# Editing a nanobody against a plant phosducin domain-containing protein

The starting design is a nanobody that sits against a phosducin domain-containing protein from land plants, using all three CDR loops and a little framework.

Target: MREATRVVRFGSVVPISGSDFVREVSQAPADVWVVVLLYKDGIQECGILLGCLEELARRYPATKFVKIISTDCIPNYPDRNLPTVLVYNNSAVKATYLGLHQFGLRKCTPEAVALALCQSDPVLT

Starting design: QVQLQESGGGLVQPGGSLRLSCAASGTLVSGRVLGWYRQAPGKERELVASILTPRAINYAESVEGRFTISRDNVKNTLYLQMNSLKPEDTAMYYCRDILLDSWGQGTQVTVSS

Predicted structure:
């Protein structure tokens, strides 16, 4: 008889829709940290942050990374707040980051993003 | 378990004001993406206002300038201040944790002369 009880592994930033959010983010296991990128195509800063998050997703496959078009997540969400990152755990938003500048004023790097994400919580383990 | 309970609805004359409250239990409102929706008889629920952070608040065009969403982390409560009320604002008003898709039971607002 086979029994599979293992740490859920991820490894990339997975695109989701609004209809997927509850299943993919809200109902994630309590020991899984979820990093949610709210974005829109055509916004350069969203692409820069996404590149950093793709690298972090590879490095930290125990952390779940998803992206969602901002207005699919929050109706009428203003573009000036993009990119927005929500850190989710145990069915609650634990942190909110508005704008690329929250990850570094001069250069957004995977290391700067990781530092910001982990400042208060063990998001990347 | 998150539970949301609305209050503050009632009958009010056109031009009047009401403040709706949404009390949360089982969790804190701090750090949540919350919103107010309304549903008039025979119509679909529509978003009235949402708040991600104090700097990220959105309103439906029909209520902008008249309604104000806010949250009080000390009282663990979401508010909707409704000013300059019109008969077309008559509806059942619901509080929602948008990302969890959790809804309150609703509170009735009736604007009638």

Numbering runs sequentially along each chain, without an antibody scheme. In CDR1, binder V33 rests against target I74, and framework L47 meets target P75. In CDR2, L52 lies among target I74, Y77, L86 and T96, while T53 touches target T96 and N58 touches target N76. In CDR3, L99 contacts target F21 and hydrogen-bonds through its backbone to target S26.

All structures and binding effects here are computed, not measured. Each candidate edits the reference, the best binder so far, which is initially the starting design.

## Candidate 1

Binder L52 and L99 make the contacts just described, G31 grazes target V93, and A56 brushes target Y77, N81 and L98. What does G31D/L52K/A56P/L99P do to the predicted strength of the complex?

It weakens it, and no reliable pose emerges. A charge among hydrophobic neighbours or backbone-restricting prolines could be responsible, but the edits cannot be separated.

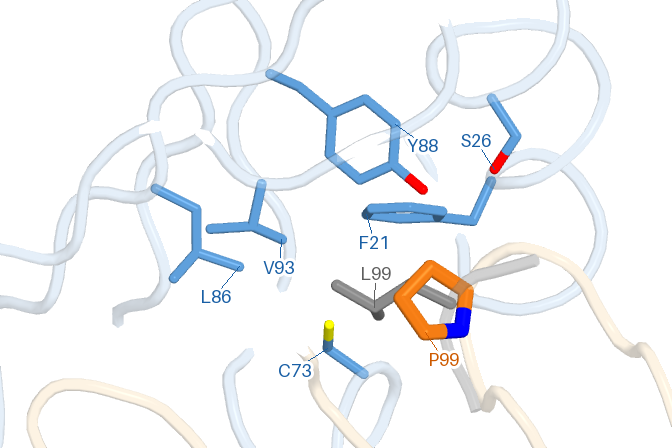
L99P laid onto the reference pose near target F21 and S26, with the old side chain gray, the new one orange and target residues blue. Only one of the repeated predictions is pictured each time, with dashes for its possible hydrogen bonds; the text follows the consensus of the predictions, so the two can differ.

## Candidate 2

Binder L99 leans against the ring of target F21. Does L99I make the nanobody bind better?

No, predicted binding is worse, and the pose becomes uncertain. Isoleucine is just as hydrophobic but branches nearer the backbone, which suggests that shape matters here.

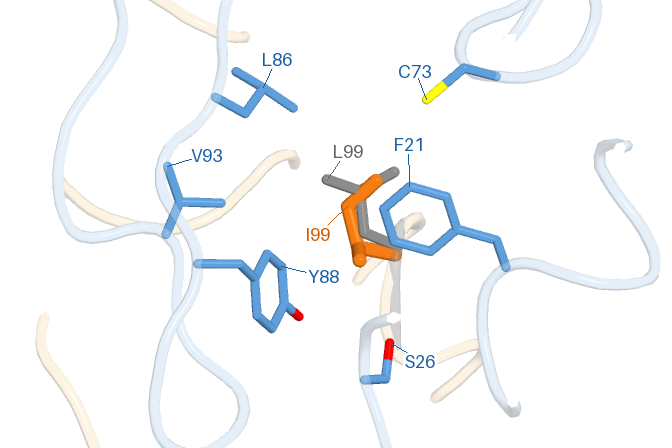
L99I overlaid on the reference pose near target F21 and Y88.

## Candidate 3

Binder L52 nestles among target I74, Y77, L86 and T96. Is L52W a gain, a loss or a wash?

A predicted loss, with no dependable placement. Tryptophan is probably too bulky for the space between these residues.

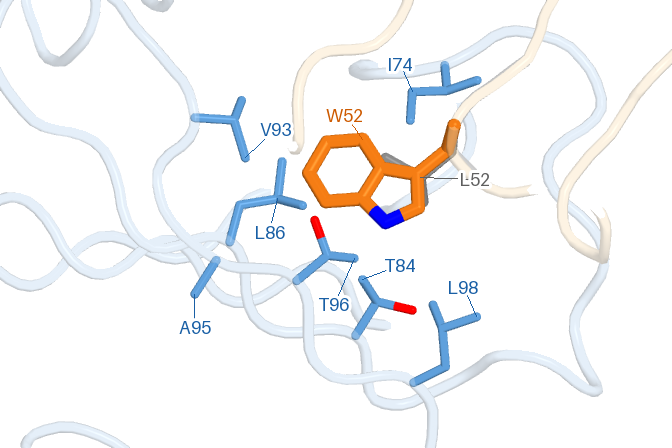
L52W overlaid on the reference pose near target I74, L86 and T96.

## Candidate 4

Near binder L52's patch, R55 and A56 skim target N81 and L98, while L100 skims target V22, S26, Y88 and S91. How does L52V/R55G/A56D/L100R affect the complex?

It is predicted to weaken it, leaving the pose unresolved. Valine may underfill the patch, though the accompanying charge changes could also matter.

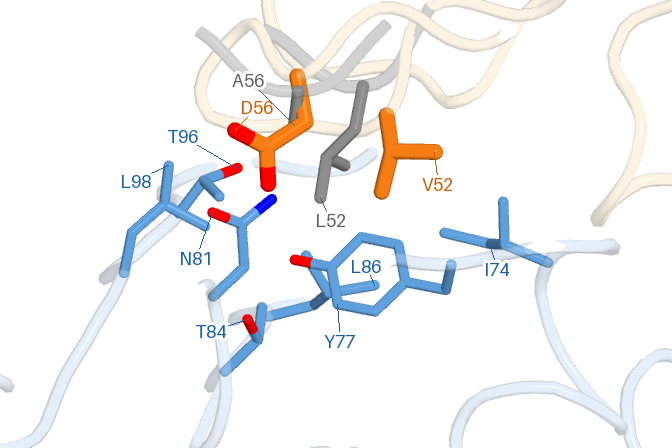
L52V and A56D overlaid on the reference pose near target I74, Y77 and N81.

## Candidate 5

Binder V33 rests against target I74. Does V33F improve binding?

No, computed binding falls, and no trustworthy pose is found. The ring may need more room than this spot offers.

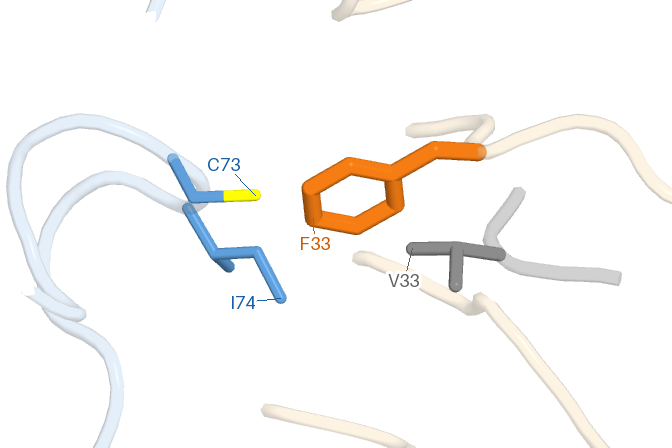
V33F beside target C73 and I74.

## Candidate 6

Binder G31, R32, R55 and L100 lie lightly against the target, near its V93, S91, L98 and V22 respectively. Does G31D/R32D/R55Y/L100R bring a gain, a loss or neither?

A predicted loss, without a settled pose. Adjacent aspartates make CDR1 much more negative, but such faint original contacts do not explain the result.

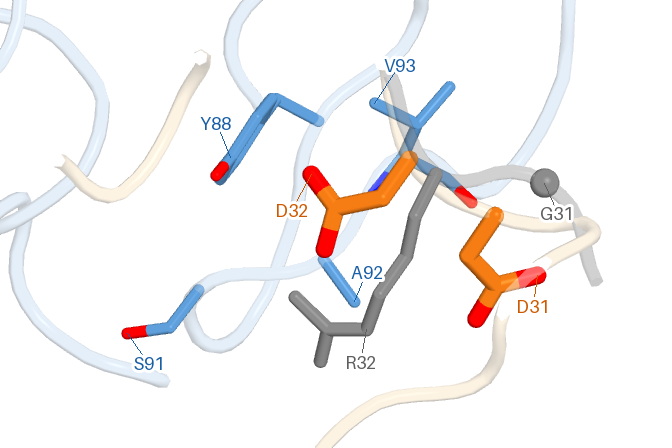
G31D and R32D overlaid on the reference pose near target S91 and V93.

## Candidate 7

Binder V33 makes a nonpolar contact with target I74. What does V33K do to the complex?

Modelled binding weakens, and the nanobody's position is unclear. Isoleucine offers lysine's charge no partner, so a compact nonpolar residue likely suits it better.

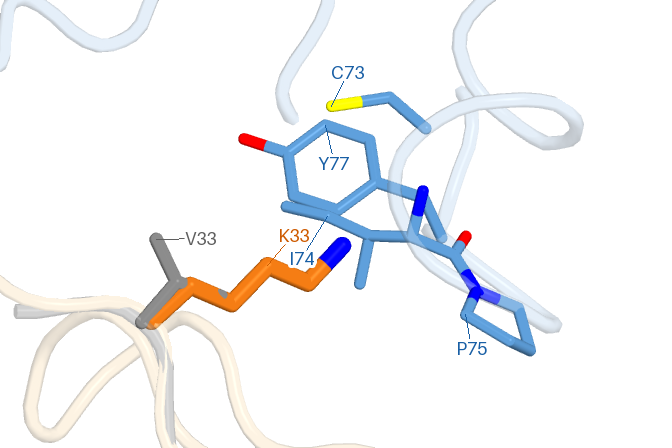
V33K overlaid on the reference pose near target I74 and P75.

## Candidate 8

Binder L99 meets target F21 with its side chain and target S26 with its backbone. Does L99D help binding?

No, it is predicted to bind worse, with no credible pose. Short, charged aspartate is probably a poor substitute against an aromatic ring.

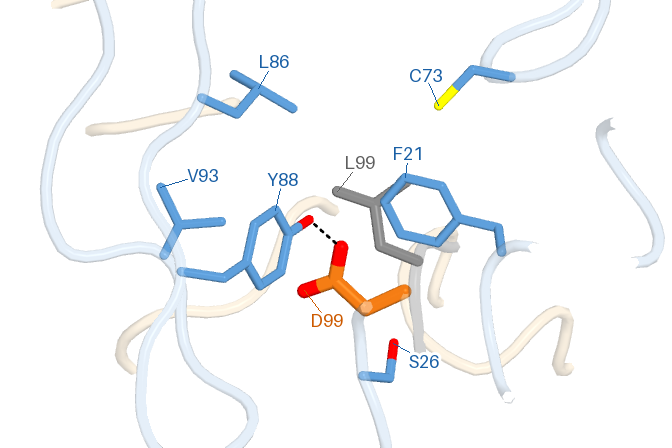
L99D near target F21, S26 and Y88.

## Candidate 9

Binder S50 grazes target I74 and P75, R55 grazes target L98, N58 contacts target N76, and L99 contacts target F21. Is S50G/R55H/N58R/L99I a gain, a loss or a wash?

A computed loss, and the placement is unreliable. L99I is unfavorable alone and may account for this, leaving the other edits unjudged.

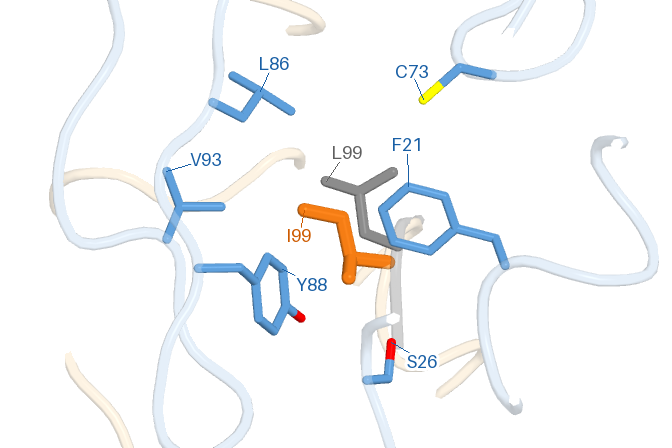
L99I overlaid on the reference pose near target F21 and S26.

## Candidate 10

Binder V33 and L99 contact target I74 and F21, while I98 brushes target C73 and L100 brushes target V22. What does V33I/I98L/L99F/L100T do to binding strength?

The prediction is weaker, with no convincing pose. Enlarging both contact residues may crowd the interface, although neither edit is isolated.

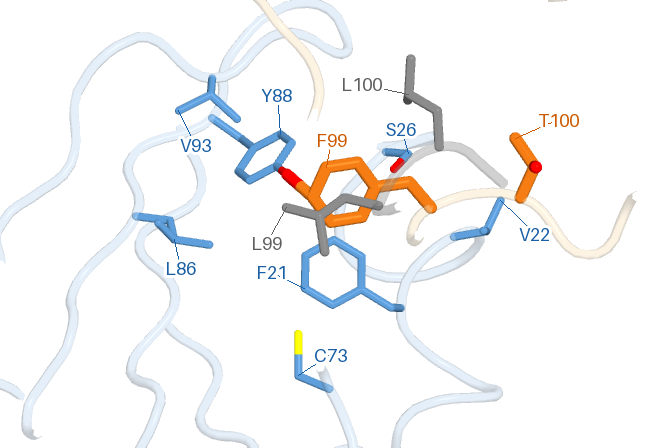
L99F and L100T near target F21, V22 and Y88.

## Candidate 11

Binder G31 only grazes V93, in a strand of the target. Does G31R make the nanobody bind better?

Yes, predicted binding goes up, and this becomes the reference. Binder R31 forms a backbone-to-backbone hydrogen bond with target V93, despite bringing its positive charge near target K94. That bond does not use the side chain, so replacing flexible glycine may help by steadying the loop against the strand.

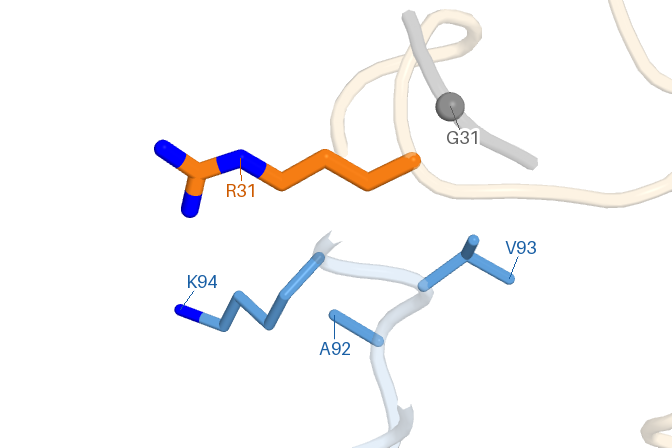
G31R beside target A92, V93 and K94.

## Candidate 12

In this reference, binder R32 hydrogen-bonds to the backbone of target S91, and L52 contacts target Y77, L86 and T96. Binder P54 has no steady partner, and L100 skims target V22 and S26. Is R32A/L52I/P54A/L100R a gain, a loss or a wash?

A large predicted gain, and all four edits join the reference. Binder I52 contacts target I74 in place of L86, keeping Y77 and T96. Binder A32 merely brushes target V93, A54 still has no partner, and R100 lightly touches target V22, S26, Y88 and S91.

Binder R31 no longer sits close to the charge of target K94, while binder N58 loses hydrogen bonds to the backbone of target P75 and N76. A better fit at 52 and less repulsion may outweigh the lost bonds, but no single edit can take the credit.

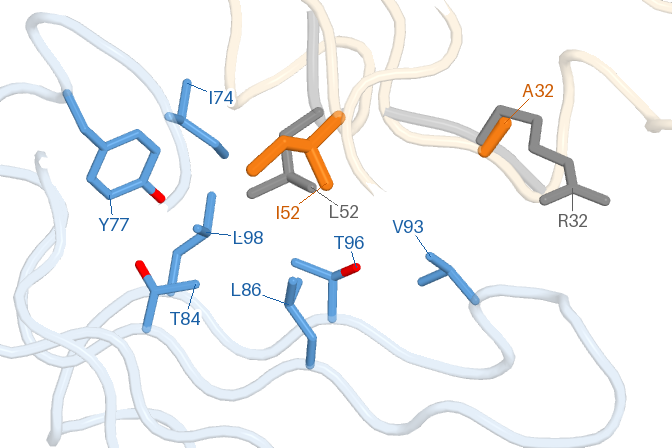
L52I and R32A near target I74, Y77, V93 and T96.

## Candidate 13

Binder L99 now contacts both F21 and Y88 of the target, with its backbone bonded to target S26. What does L99D do to this complex?

It greatly weakens it in the prediction. Binder D99 keeps the S26 bond, touches Y88 and even hydrogen-bonds to it, but loses F21. The new polar bond apparently cannot repay the lost hydrophobic contact and the cost of drawing a charge out of water.

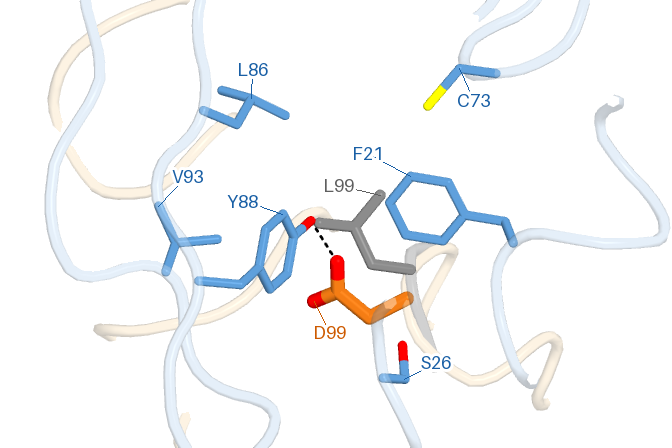
L99D among target F21, S26 and Y88.

## Candidate 14

Binder T53 contacts target T96, S50 grazes target I74, and R100 and D101 both graze target V22. Does S50L/T53S/R100K/D101E improve binding?

No, predicted binding is far worse, with no reliable pose. Three edits are conservative, yet added bulk at 50 or the lost methyl at 53 could disturb the fit.

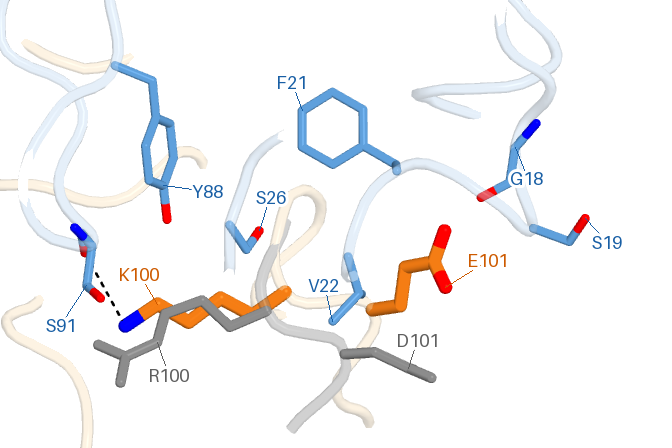
R100K and D101E near target V22, S26 and Y88.

## Candidate 15

Binder L28 and V29 have no lasting target contact, while I57 brushes target R80 and I98 brushes target C73. Is L28R/V29I/I57T/I98F a gain, a loss or a wash?

A large predicted loss, and the pose is uncertain. The contacts do not explain it, though these residues may support the loops' shapes.

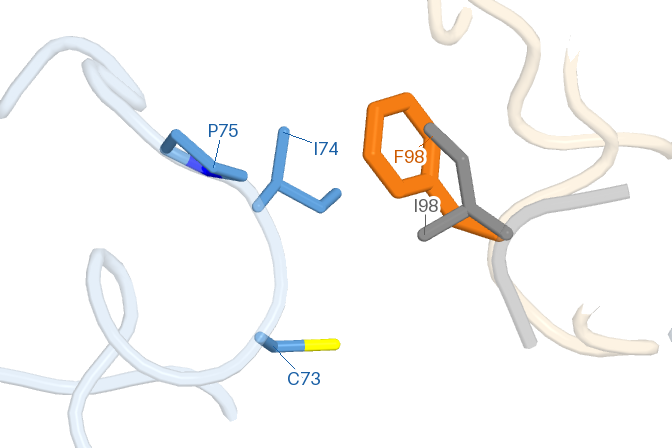
I98F near target C73, I74 and P75.

## Candidate 16

Binder S50 skims target I74, T53 meets target T96, N58 now meets target P78, and L99 lies against target F21 and Y88. How does S50G/T53V/N58D/L99Y affect the complex?

Computed binding weakens sharply, without a dependable pose. Tyrosine may be too large beside the target's rings, but the CDR2 edits could share the blame.

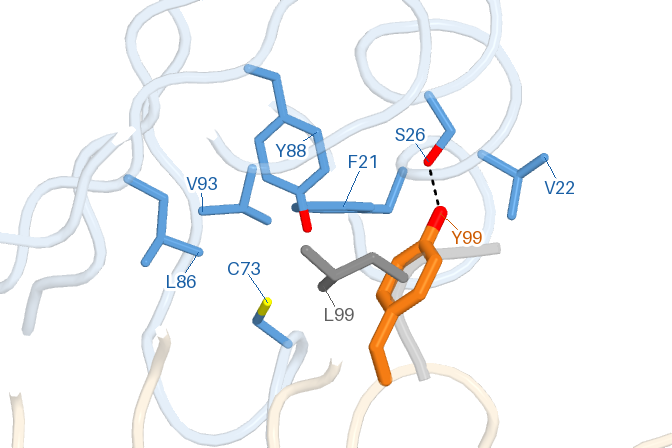
L99Y near target F21, S26 and Y88.

## Candidate 17

Binder V33 still rests against target I74. Does V33F improve binding in this reference?

No, predicted binding is much worse, and the placement is unresolved. Phenylalanine is unfavorable in both backgrounds, supporting the idea of limited room.

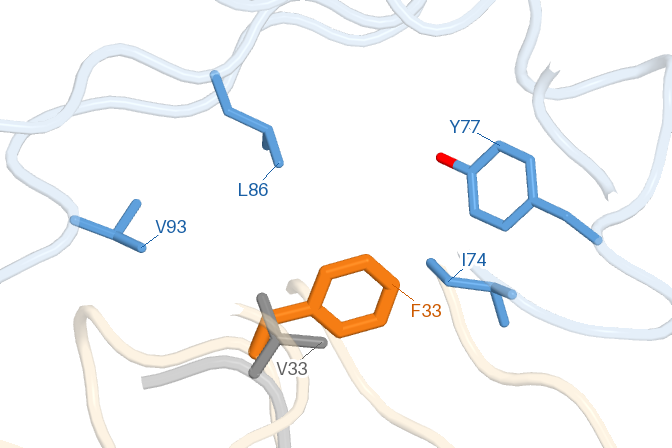
V33F near target I74, Y77 and L86.

## Candidate 18

Binder R31 touches target A92 and hydrogen-bonds to the backbone of target V93 and K94. Binder I52 meets target I74, Y77 and T96, I98 grazes target C73, and L99 meets target F21 and Y88. Is R31Y/I52L/I98F/L99I a gain, a loss or a wash?

A large computed loss, with no trustworthy pose. Several contact residues change together, including the L99I edit that hurts the starting design, so reversing the edit at 52 cannot be judged separately.

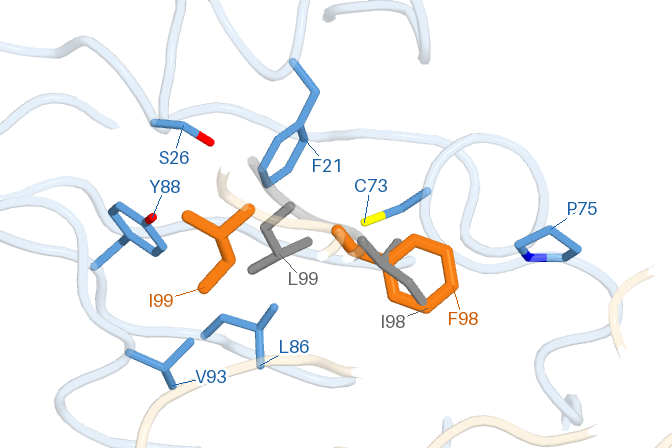
L99I and I98F overlaid on the reference pose near target F21, C73 and Y88.

## Candidate 19

Binder I57 makes only glancing contact with target R80. What does I57G do to the strength of the complex?

It weakens it greatly in the model, leaving the pose in doubt. So faint a contact hardly explains this, and glycine may instead loosen CDR2.

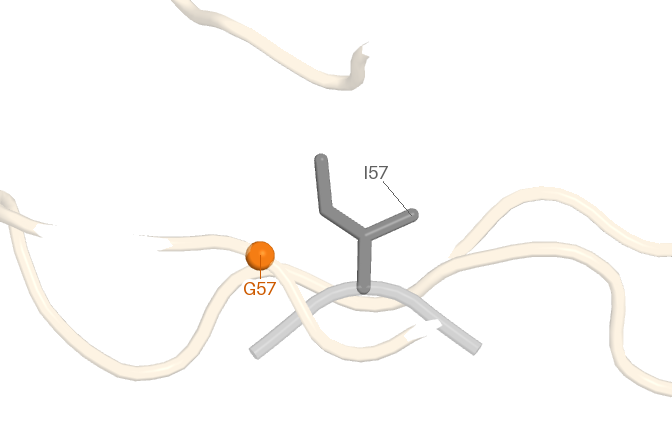
I57G, with no target residue close enough to be drawn.

## What this target wants from a binder

The best design is candidate 12, carrying G31R/R32A/L52I/P54A/L100R. Its modelled interface is confident, and its predicted binding is far better than the start's.

Final design: QVQLQESGGGLVQPGGSLRLSCAASGTLVSRAVLGWYRQAPGKERELVASIITARAINYAESVEGRFTISRDNVKNTLYLQMNSLKPEDTAMYYCRDILRDSWGQGTQVTVSS

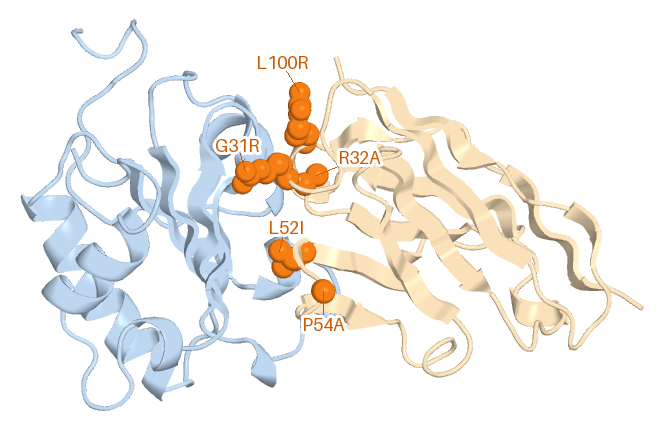
The final complex, with the target pale blue, the binder pale orange and side chains that differ from the start as orange spheres.

The predictions favor closely fitted aliphatic side chains: leucine at binder 99 against target F21 and Y88, valine at 33 against target I74, and isoleucine at 52 among target I74, Y77 and T96. That isoleucine is supported only together with R32A/P54A/L100R.

They also favor arginine at binder 31, lying against target A92 and bonding to the backbone of target V93 and K94. Around these positions, binder L47 meets target P75, T53 meets target T96, R55 and A56 meet target L98, and N58 meets target P78.

The predictions argue against aromatic bulk at 33 or 52, lysine at 33, aspartate or even isoleucine at 99, and glycine at 57. An extra hydrogen bond appears to be a poor trade for a well-fitted hydrophobic contact, and even a residue at the fringe of the interface can be costly to change.